# Shaping an antibody interface against a Cx9C motif protein

A tyrosine sits in a short loop between two helices of the target, mitochondrial Cx9C motif-containing protein 4 from Sporidiobolaceae. With a nearby pair of glutamates, a partly hydrophobic helical face and a second loop, it forms the site for an antibody Fv. All structures and binding changes described here are predictions of a computational model, not experimental observations.

Target sequence: MPVSSDPPCHPEACAIQTCLMNKGYQEERCVAHILKLYECCATLYQQRGDGAEGGPSCPNPTVLRRKLEQMKGAAGKQ

Starting antibody: VH: QVQLQQSGAELVKPGASVKLSCKASGYIFVIYGMYWVKQRPGQGLEWIGEINPLFSKANFNEKFKSKATLTVDKSSSTAYMQLSSLTSEDSAVYYCTRPGSHGYWGQGTLVTVSA VL: DIQMTQSPASLSVSVGETVTITCRASENINDYLAWYQQKQGKSPQLLVYAASKLEDGVPSRFSGSGSGTQYSLKINSLQSEDFGSYYCQHVYGGLMTFGGGTKLEIK

Co-folded model of the target and the binder:
Amino acid sequence: MPVSSDPPCHPEACAIQTCLMNKGYQEERCVAHILKLYECCATLYQQRGDGAEGGPSCPNPTVLRRKLEQMKGAAGKQ
Amino acid sequence: QVQLQQSGAELVKPGASVKLSCKASGYIFVIYGMYWVKQRPGQGLEWIGEINPLFSKANFNEKFKSKATLTVDKSSSTAYMQLSSLTSEDSAVYYCTRPGSHGYWGQGTLVTVSA
Amino acid sequence: DIQMTQSPASLSVSVGETVTITCRASENINDYLAWYQQKQGKSPQLLVYAASKLEDGVPSRFSGSGSGTQYSLKINSLQSEDFGSYYCQHVYGGLMTFGGGTKLEIK
Repeated sequence: MPVSSDPPCHPEACAIQTCLMNKGYQEERCVAHILKLYECCATLYQQRGDGAEGGPSCPNPTVLRRKLEQMKGAAGKQ
Repeated sequence: QVQLQQSGAELVKPGASVKLSCKASGYIFVIYGMYWVKQRPGQGLEWIGEINPLFSKANFNEKFKSKATLTVDKSSSTAYMQLSSLTSEDSAVYYCTRPGSHGYWGQGTLVTVSA
Repeated sequence: DIQMTQSPASLSVSVGETVTITCRASENINDYLAWYQQKQGKSPQLLVYAASKLEDGVPSRFSGSGSGTQYSLKINSLQSEDFGSYYCQHVYGGLMTFGGGTKLEIK
């Protein structure tokens, strides 16, 4: 469903916007929504290949990988 | 790393229009609103408007509703602001900003309206 | 429409003093308030977000406090690099409002 949306992952992008607007743009309070978007985008590239267009809602595969690592690192801060 | 890179300084005549750009990188452009702010020399910060890049829908401070037009190009992650019917009161530095936990700002674009 | 009233408008103080800048909102803004420092010719830089959370890399002599309609930025043991302008900012629901600003001058 989300990867088949037009544009792909559009519902996940909408959910993030709603969260940010309702939480004063405090990203740390919206991490679950941000992760769901990144997971949707990762699934898109897995299914369609790294050369596929991710649309306006998805970063390119290199940026996506970096963002996912950053979010995992932040969650595991020592 | 998040960056907001703004276009260069503008020298324009009264009555003309100018279009300023703000290129975003390091984040997913469409999920954050892009805000524009005016600052005249020696004056405070004044919000102009916000554009939701996902829907290309703008929201304005009433003072600027007839002065500014906000657009985006999603494919280049670039926001634009056009200022019309320029007067000396429009001479200012204009910023794009993405608010939030880190509060990202562009470097500002100086617009000088001179006869 | 939310108005932000910031005071004082300007302040001249000596290095080592403690400074408090205040921002009053026309209605409850639920801690959705940020403090920015702006040095001459530079973009504003975030000091405090969510009323009281210090941005990474900001010296601990800065602190934010308050709730509801009343918020403050405190600078303990003022340093020479702290002069400049300070603004409170509220952002919610696609709207953004700034306080009128405080120009902090070092004697």

Antibody residues are marked HC (heavy chain) or LC (light chain), and unmarked residues belong to the target. Numbering is sequential along each chain and follows no antibody scheme. Each design is built from, and compared with, the best one so far, called the template.

## The edge of CDR-H1 and the CDR-H3 loop

HC Gly26→Ser, in CDR-H1, is predicted to be tolerated, ranking about level with the template. The glycine backbone hydrogen-bonds to Lys67, whereas serine only grazes that residue. Elsewhere, a backbone hydrogen bond appears between LC Gly93 and Met21. With no net gain, the template stays as it is.

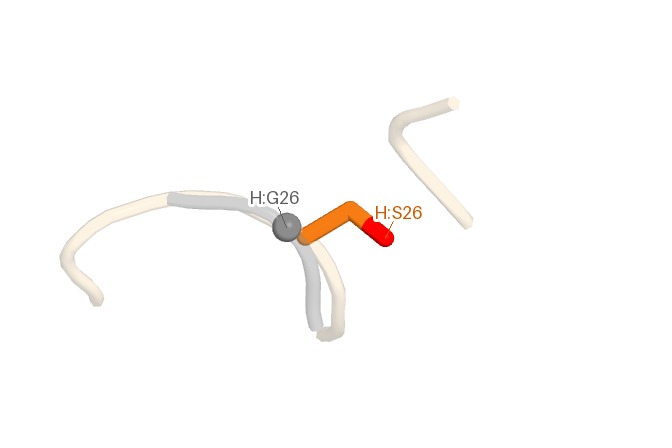
HC Gly26→Ser, with no target residue near enough to draw; close-ups show the old side chain in gray, the new one in orange and any target residues in blue. Dashes in these pictures mark polar contacts in a single prediction; only those that persist from model to model count as bonds in the text.

HC Ser101→Phe, in CDR-H3, ranks lower. Serine pairs its backbone with that of Tyr25 and hydrogen-bonds to Glu28 and the backbone of Glu27. The phenylalanine design cannot be placed reliably, but a bulky nonpolar ring plausibly suits this polar spot poorly.

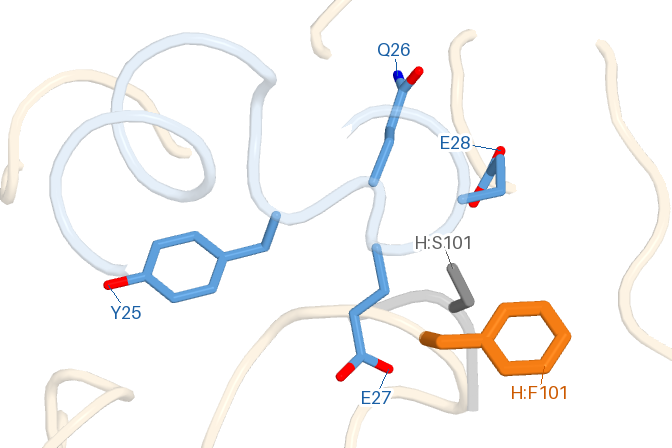
HC Ser101→Phe beside target Tyr25, Gln26, Glu27 and Glu28.

Next door, HC Gly100→Arg is predicted to impair binding. Glycine makes only glancing contact with Tyr25, and the arginine's contacts are uncertain. Although a positive charge looks attractive near the target's glutamates, the loop may need glycine's small size or backbone freedom.

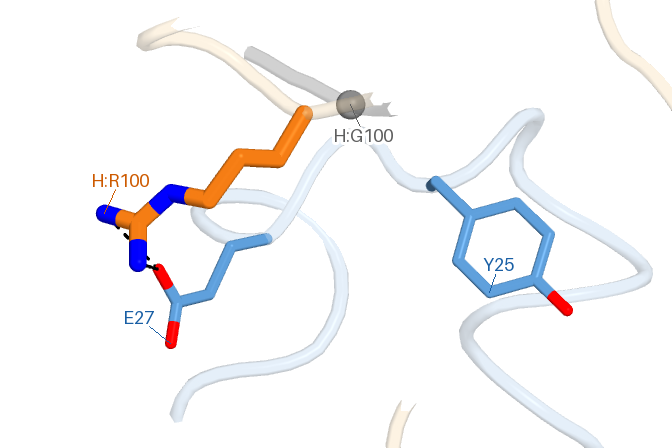
HC Gly100→Arg with target Tyr25 and Glu27.

HC Ser101→Asp comes out ahead in the prediction and enters the template. Aspartate keeps the hydrogen bonds to the backbones of Tyr25 and Glu27, loses the one to Glu28, and now rests against Gln26 and Glu27. The closer fit may outweigh the repulsion expected from Glu27 and Glu28. The bond between LC Gly93 and Met21 also appears, though it accompanies HC Ser26 without any net benefit.

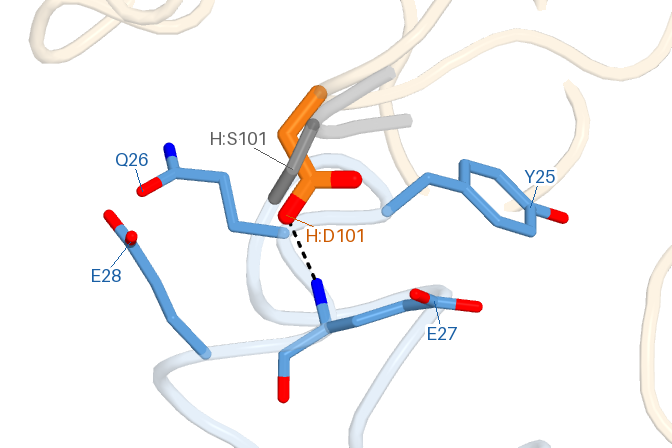
HC Ser101→Asp beside target Tyr25, Gln26, Glu27 and Glu28.

## The helical face

HC Ile31→Met, in CDR-H1, is predicted to be harmful. Isoleucine lies on a hydrophobic patch formed by Ala13, Ile16 and Leu37, while the methionine design has no dependable arrangement. Both side chains are nonpolar, so the patch may prefer a compact, branched shape to a long, flexible one.

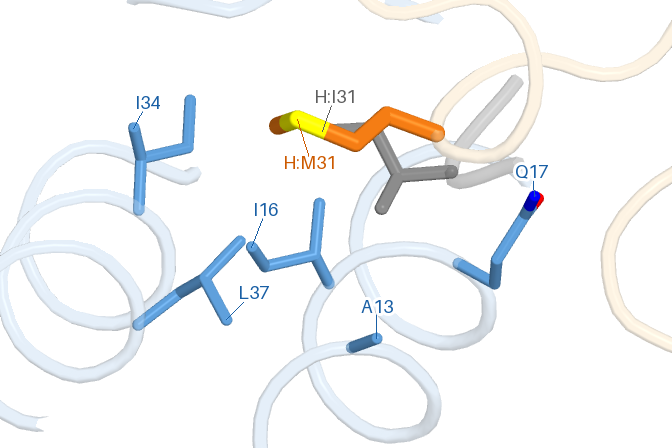
HC Ile31→Met among target Ala13, Ile16, Gln17, Ile34 and Leu37.

In CDR-H2, HC Leu54→Trp ranks lower than the template. Leucine fits along one helix, touching His10, Ala13, Cys14 and Gln17. Where tryptophan would settle is unclear, but its large, rigid ring system may be too much for a surface that leucine already covers.

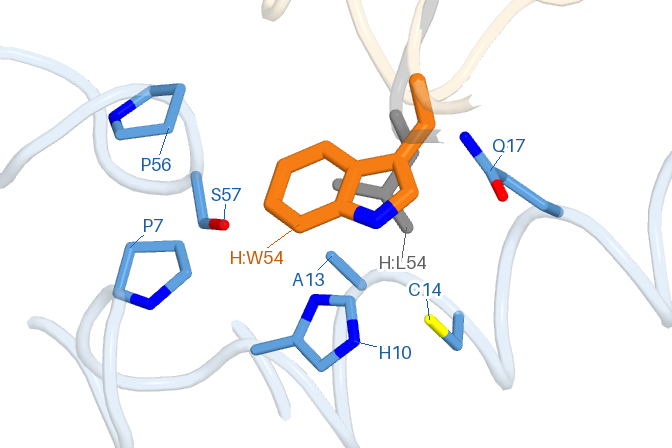
HC Leu54→Trp with target residues including His10, Ala13, Cys14 and Gln17.

## Around the Tyr25 loop

A design combining LC Tyr32→Phe in CDR-L1 with LC Gly93→Ile in CDR-L3 comes out behind in the prediction. In the template, the tyrosine hydrogen-bonds to the Asn22 backbone and leans on Lys23 and Gly24, while the glycine pairs with the Met21 backbone. The new contacts are unresolved. The cost could come from the missing hydroxyl, the branched side chain replacing glycine, or both.

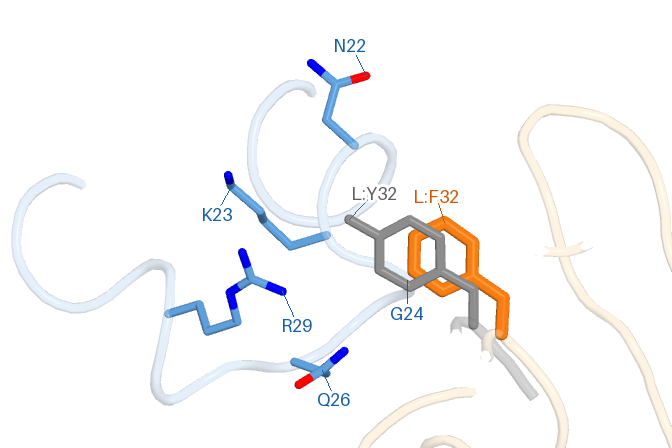
LC Tyr32→Phe near target Asn22, Lys23, Gly24, Gln26 and Arg29.

HC Tyr35→Asp, in CDR-H1, is predicted to be severely damaging. The antibody's tyrosine both lies against target Tyr25 and hydrogen-bonds to it. The aspartate design yields no trustworthy geometry, but the substitution probably removes aromatic packing and leaves a charge where water has limited access.

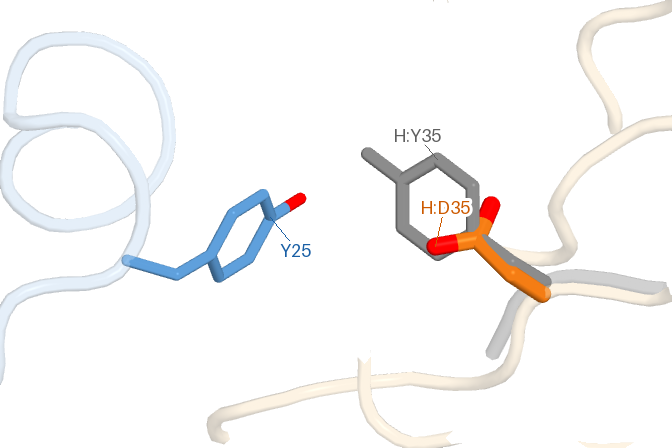
HC Tyr35→Asp, laid onto the template's pose, with target Tyr25.

HC Tyr32→Ser, in the same CDR, ranks lower. Tyrosine reaches across Leu20 and Glu27 and hydrogen-bonds to the glutamate. Serine loses these contacts and merely brushes Gln17 and Tyr25. A hydroxyl seems to be of little use here without the ring that provides reach and surface.

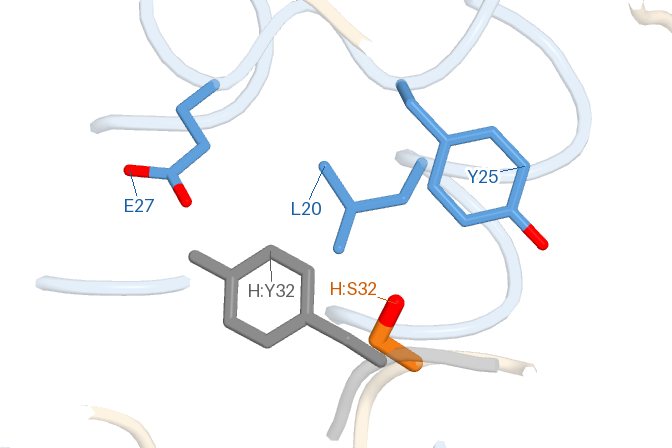
HC Tyr32→Ser with target Leu20, Tyr25 and Glu27.

On the other chain, LC Tyr32→His is predicted to impair binding. Histidine stays against Gly24 but gives up Lys23 and the hydrogen bond to the Asn22 backbone. The smaller ring apparently cannot span this stretch of loop as tyrosine does.

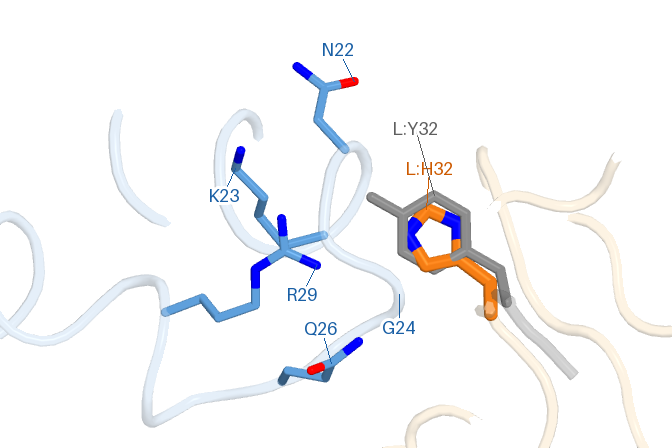
LC Tyr32→His near target Asn22, Lys23, Gly24, Gln26 and Arg29.

LC Tyr92→Asp, in CDR-L3, comes out behind in the prediction. Tyrosine rests on Asn22, and the model cannot position the aspartate design with confidence. A short, charged side chain is probably a poor replacement for the broad face of the ring.

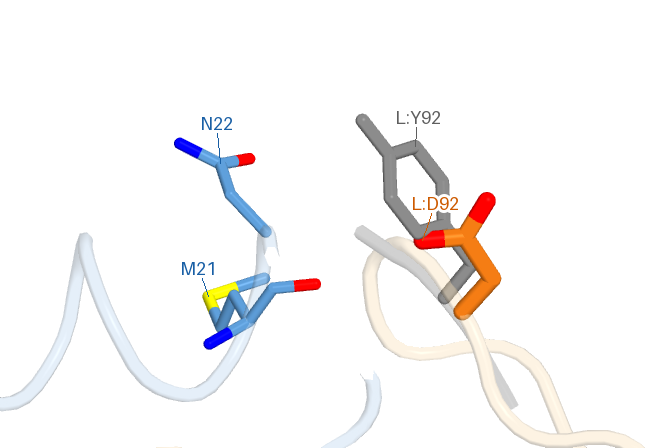
LC Tyr92→Asp with target Met21 and Asn22.

HC Tyr35→Phe ranks far higher, and this design becomes the template. Phenylalanine keeps the ring contact with Tyr25 but cannot make the old hydrogen bond. Tyr25 now bonds to the backbone of LC Gly94 and loses its backbone pairing with HC Asp101. Meanwhile, framework residue LC Tyr49 gains packing and a hydrogen bond with Glu28.

One reading is that removing the hydroxyl lets Tyr25 settle more comfortably between the two chains. Together with the aspartate result, this suggests that the ring is what matters at HC position 35, and that an existing hydrogen bond is not always worth keeping.

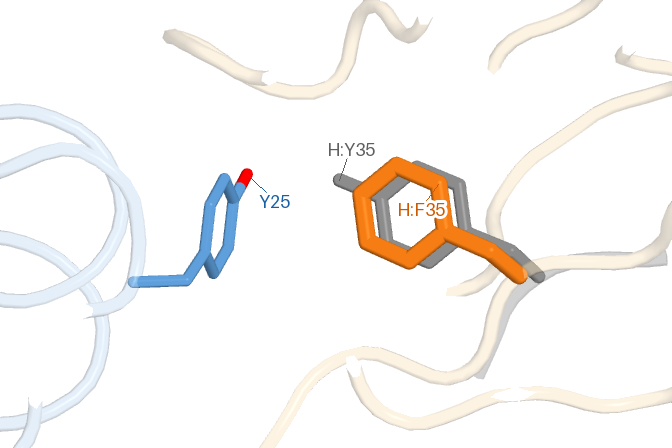
HC Tyr35→Phe beside target Tyr25.

Together, HC Pro99→Ser in CDR-H3 and LC Gly93→Leu are predicted to be very harmful. Serine touches Tyr25 as proline does, while leucine exchanges glycine's backbone hydrogen bond with Met21 for packing against it. A salt bridge gained between HC Arg98 and Glu27 does not rescue the design. Proline restricts a backbone and glycine frees it, so either substitution could disturb the shape of its loop, and their effects cannot be separated.

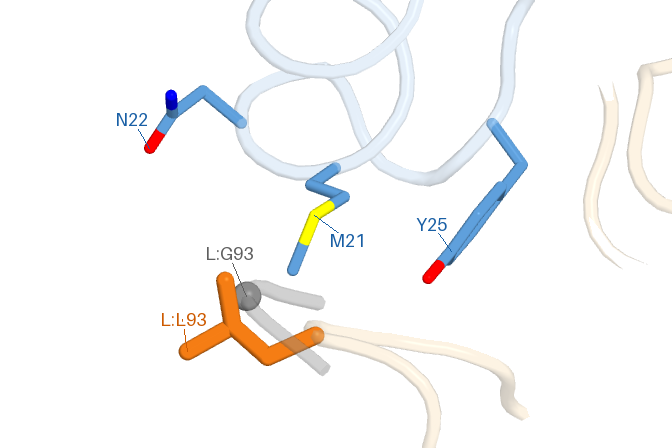
LC Gly93→Leu with target Met21, Asn22 and Tyr25.

## The flanks of the site

HC Ile28→Tyr in CDR-H1, paired with HC Phe55→Glu in CDR-H2, is predicted to improve binding, and both are carried forward. Isoleucine touches Tyr38, Ser57 and Pro59. Tyrosine leaves Tyr38 and lies along Ser57, Cys58 and Pro59, hydrogen-bonding to the backbones of the first two. At HC position 55, phenylalanine contacts His10 and Cys14, whereas glutamate keeps only His10 and adds a hydrogen bond to it.

The surroundings adjust too. HC Ile31 shifts from Ala13 to Ile34, HC Asn52 settles against Gln17, HC Arg98 gains its salt bridge with Glu27, and HC Val30 lets go of Gln17 and Pro56. Both substitutions add hydrogen bonds where there was only packing, which may explain the gain, but neither can be credited alone.

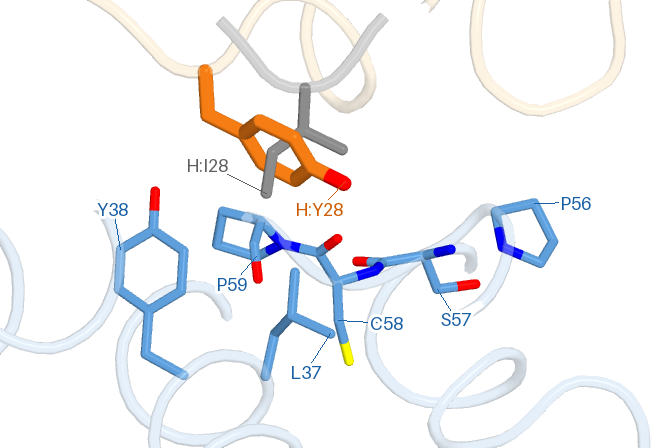
HC Ile28→Tyr with target residues including Tyr38, Ser57, Cys58 and Pro59.

The design with HC Ile31→Glu and LC Tyr32→Asn ranks lower. Glutamate retains the Ile16 contact and a backbone hydrogen bond to Gln17, and trades Ile34 for Ala13 and Leu37, placing a charge on a hydrophobic patch. Asparagine loses tyrosine's bond to Asn22 and only skims Lys23, Gly24 and Gln26. Either change could account for the decline, which comes even though HC Val30 recovers its backbone bond to Gln17.

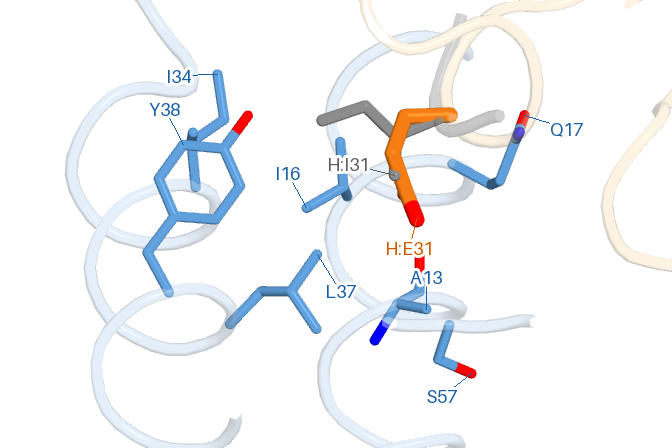
HC Ile31→Glu among target residues including Ala13, Ile16, Gln17, Ile34 and Leu37.

## HC position 35 and CDR-L3

HC Phe35→Tyr comes out behind in the prediction. Both rings lie against Tyr25, and the restored hydroxyl hydrogen-bonds to it again. The contacts alone do not explain the loss, but the preference for phenylalanine holds in this newer template.

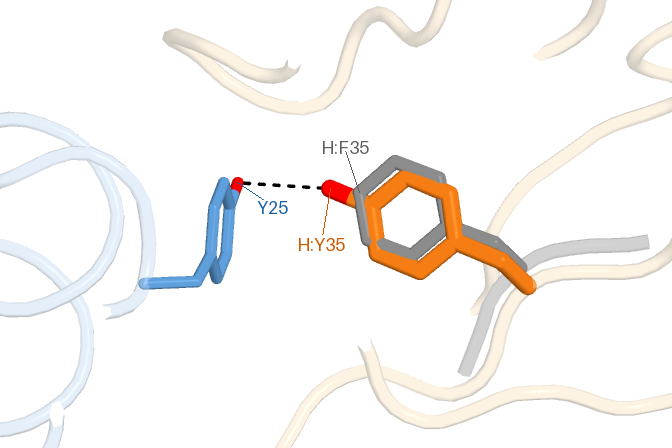
HC Phe35→Tyr beside target Tyr25.

Combining HC Phe35→Tyr with LC Tyr92→Asp is predicted to impair binding greatly. This time HC Tyr35 touches Tyr25 without a hydrogen bond, and LC Asp92 has only faint contact with Met21 and Asn22 in place of the ring's packing against Asn22. Further away, HC Ile31 loses Ile34, HC Glu55 loses its bond to His10, and HC Asp101 no longer rests on Glu28. New contacts from HC Gly33 to Tyr25 and from LC Tyr32 to Gln26 do not compensate. Each substitution ranks lower on its own, so their costs plausibly accumulate.

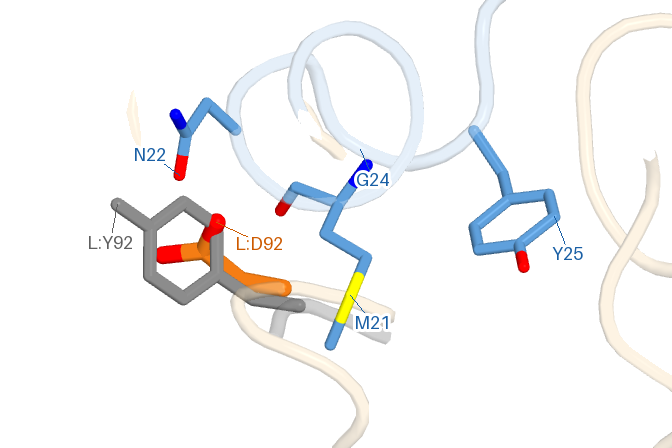
LC Tyr92→Asp with target Met21, Asn22, Gly24 and Tyr25.

## The interface as a whole

The best design carries HC Ile28→Tyr, HC Tyr35→Phe, HC Phe55→Glu and HC Ser101→Asp, with the light chain unchanged. It ranks far higher than the starting antibody, and its interface is predicted with confidence.

Final antibody: VH: QVQLQQSGAELVKPGASVKLSCKASGYYFVIYGMFWVKQRPGQGLEWIGEINPLESKANFNEKFKSKATLTVDKSSSTAYMQLSSLTSEDSAVYYCTRPGDHGYWGQGTLVTVSA VL: DIQMTQSPASLSVSVGETVTITCRASENINDYLAWYQQKQGKSPQLLVYAASKLEDGVPSRFSGSGSGTQYSLKINSLQSEDFGSYYCQHVYGGLMTFGGGTKLEIK

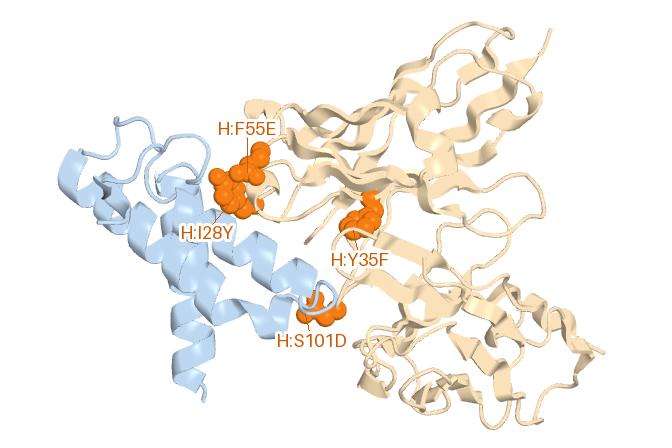
The whole final complex, with the target in pale blue, the antibody in pale orange and the side chains that differ from the start as orange spheres.

The predictions favor nonpolar side chains around target Tyr25, above all phenylalanine at HC position 35, accompanied by HC Pro99 and LC Val91. They favor tyrosines on the neighboring surface: HC Tyr32 for Leu20 and Glu27, LC Tyr32 for Asn22 through Gly24, and LC Tyr92 for Asn22. The target's two glutamates form salt bridges with HC Arg98 and LC Lys53, while HC position 101 does best with a small, polar aspartate that bonds to their backbone.

On the helical face, the preference is for medium-sized, branched hydrophobic residues, HC Ile31 and HC Leu54. On the flanks, HC Tyr28 and HC Glu55 are favored as a pair, hydrogen-bonding to the Ser57 loop and His10 respectively. The predictions argue against a hydroxyl or a negative charge at HC position 35, against shrinking the tyrosines around the Tyr25 loop, and against bulky replacements at HC positions 54, 100 and 101. HC Pro99 and LC Gly93 also seem best left alone, although that evidence comes only from paired substitutions.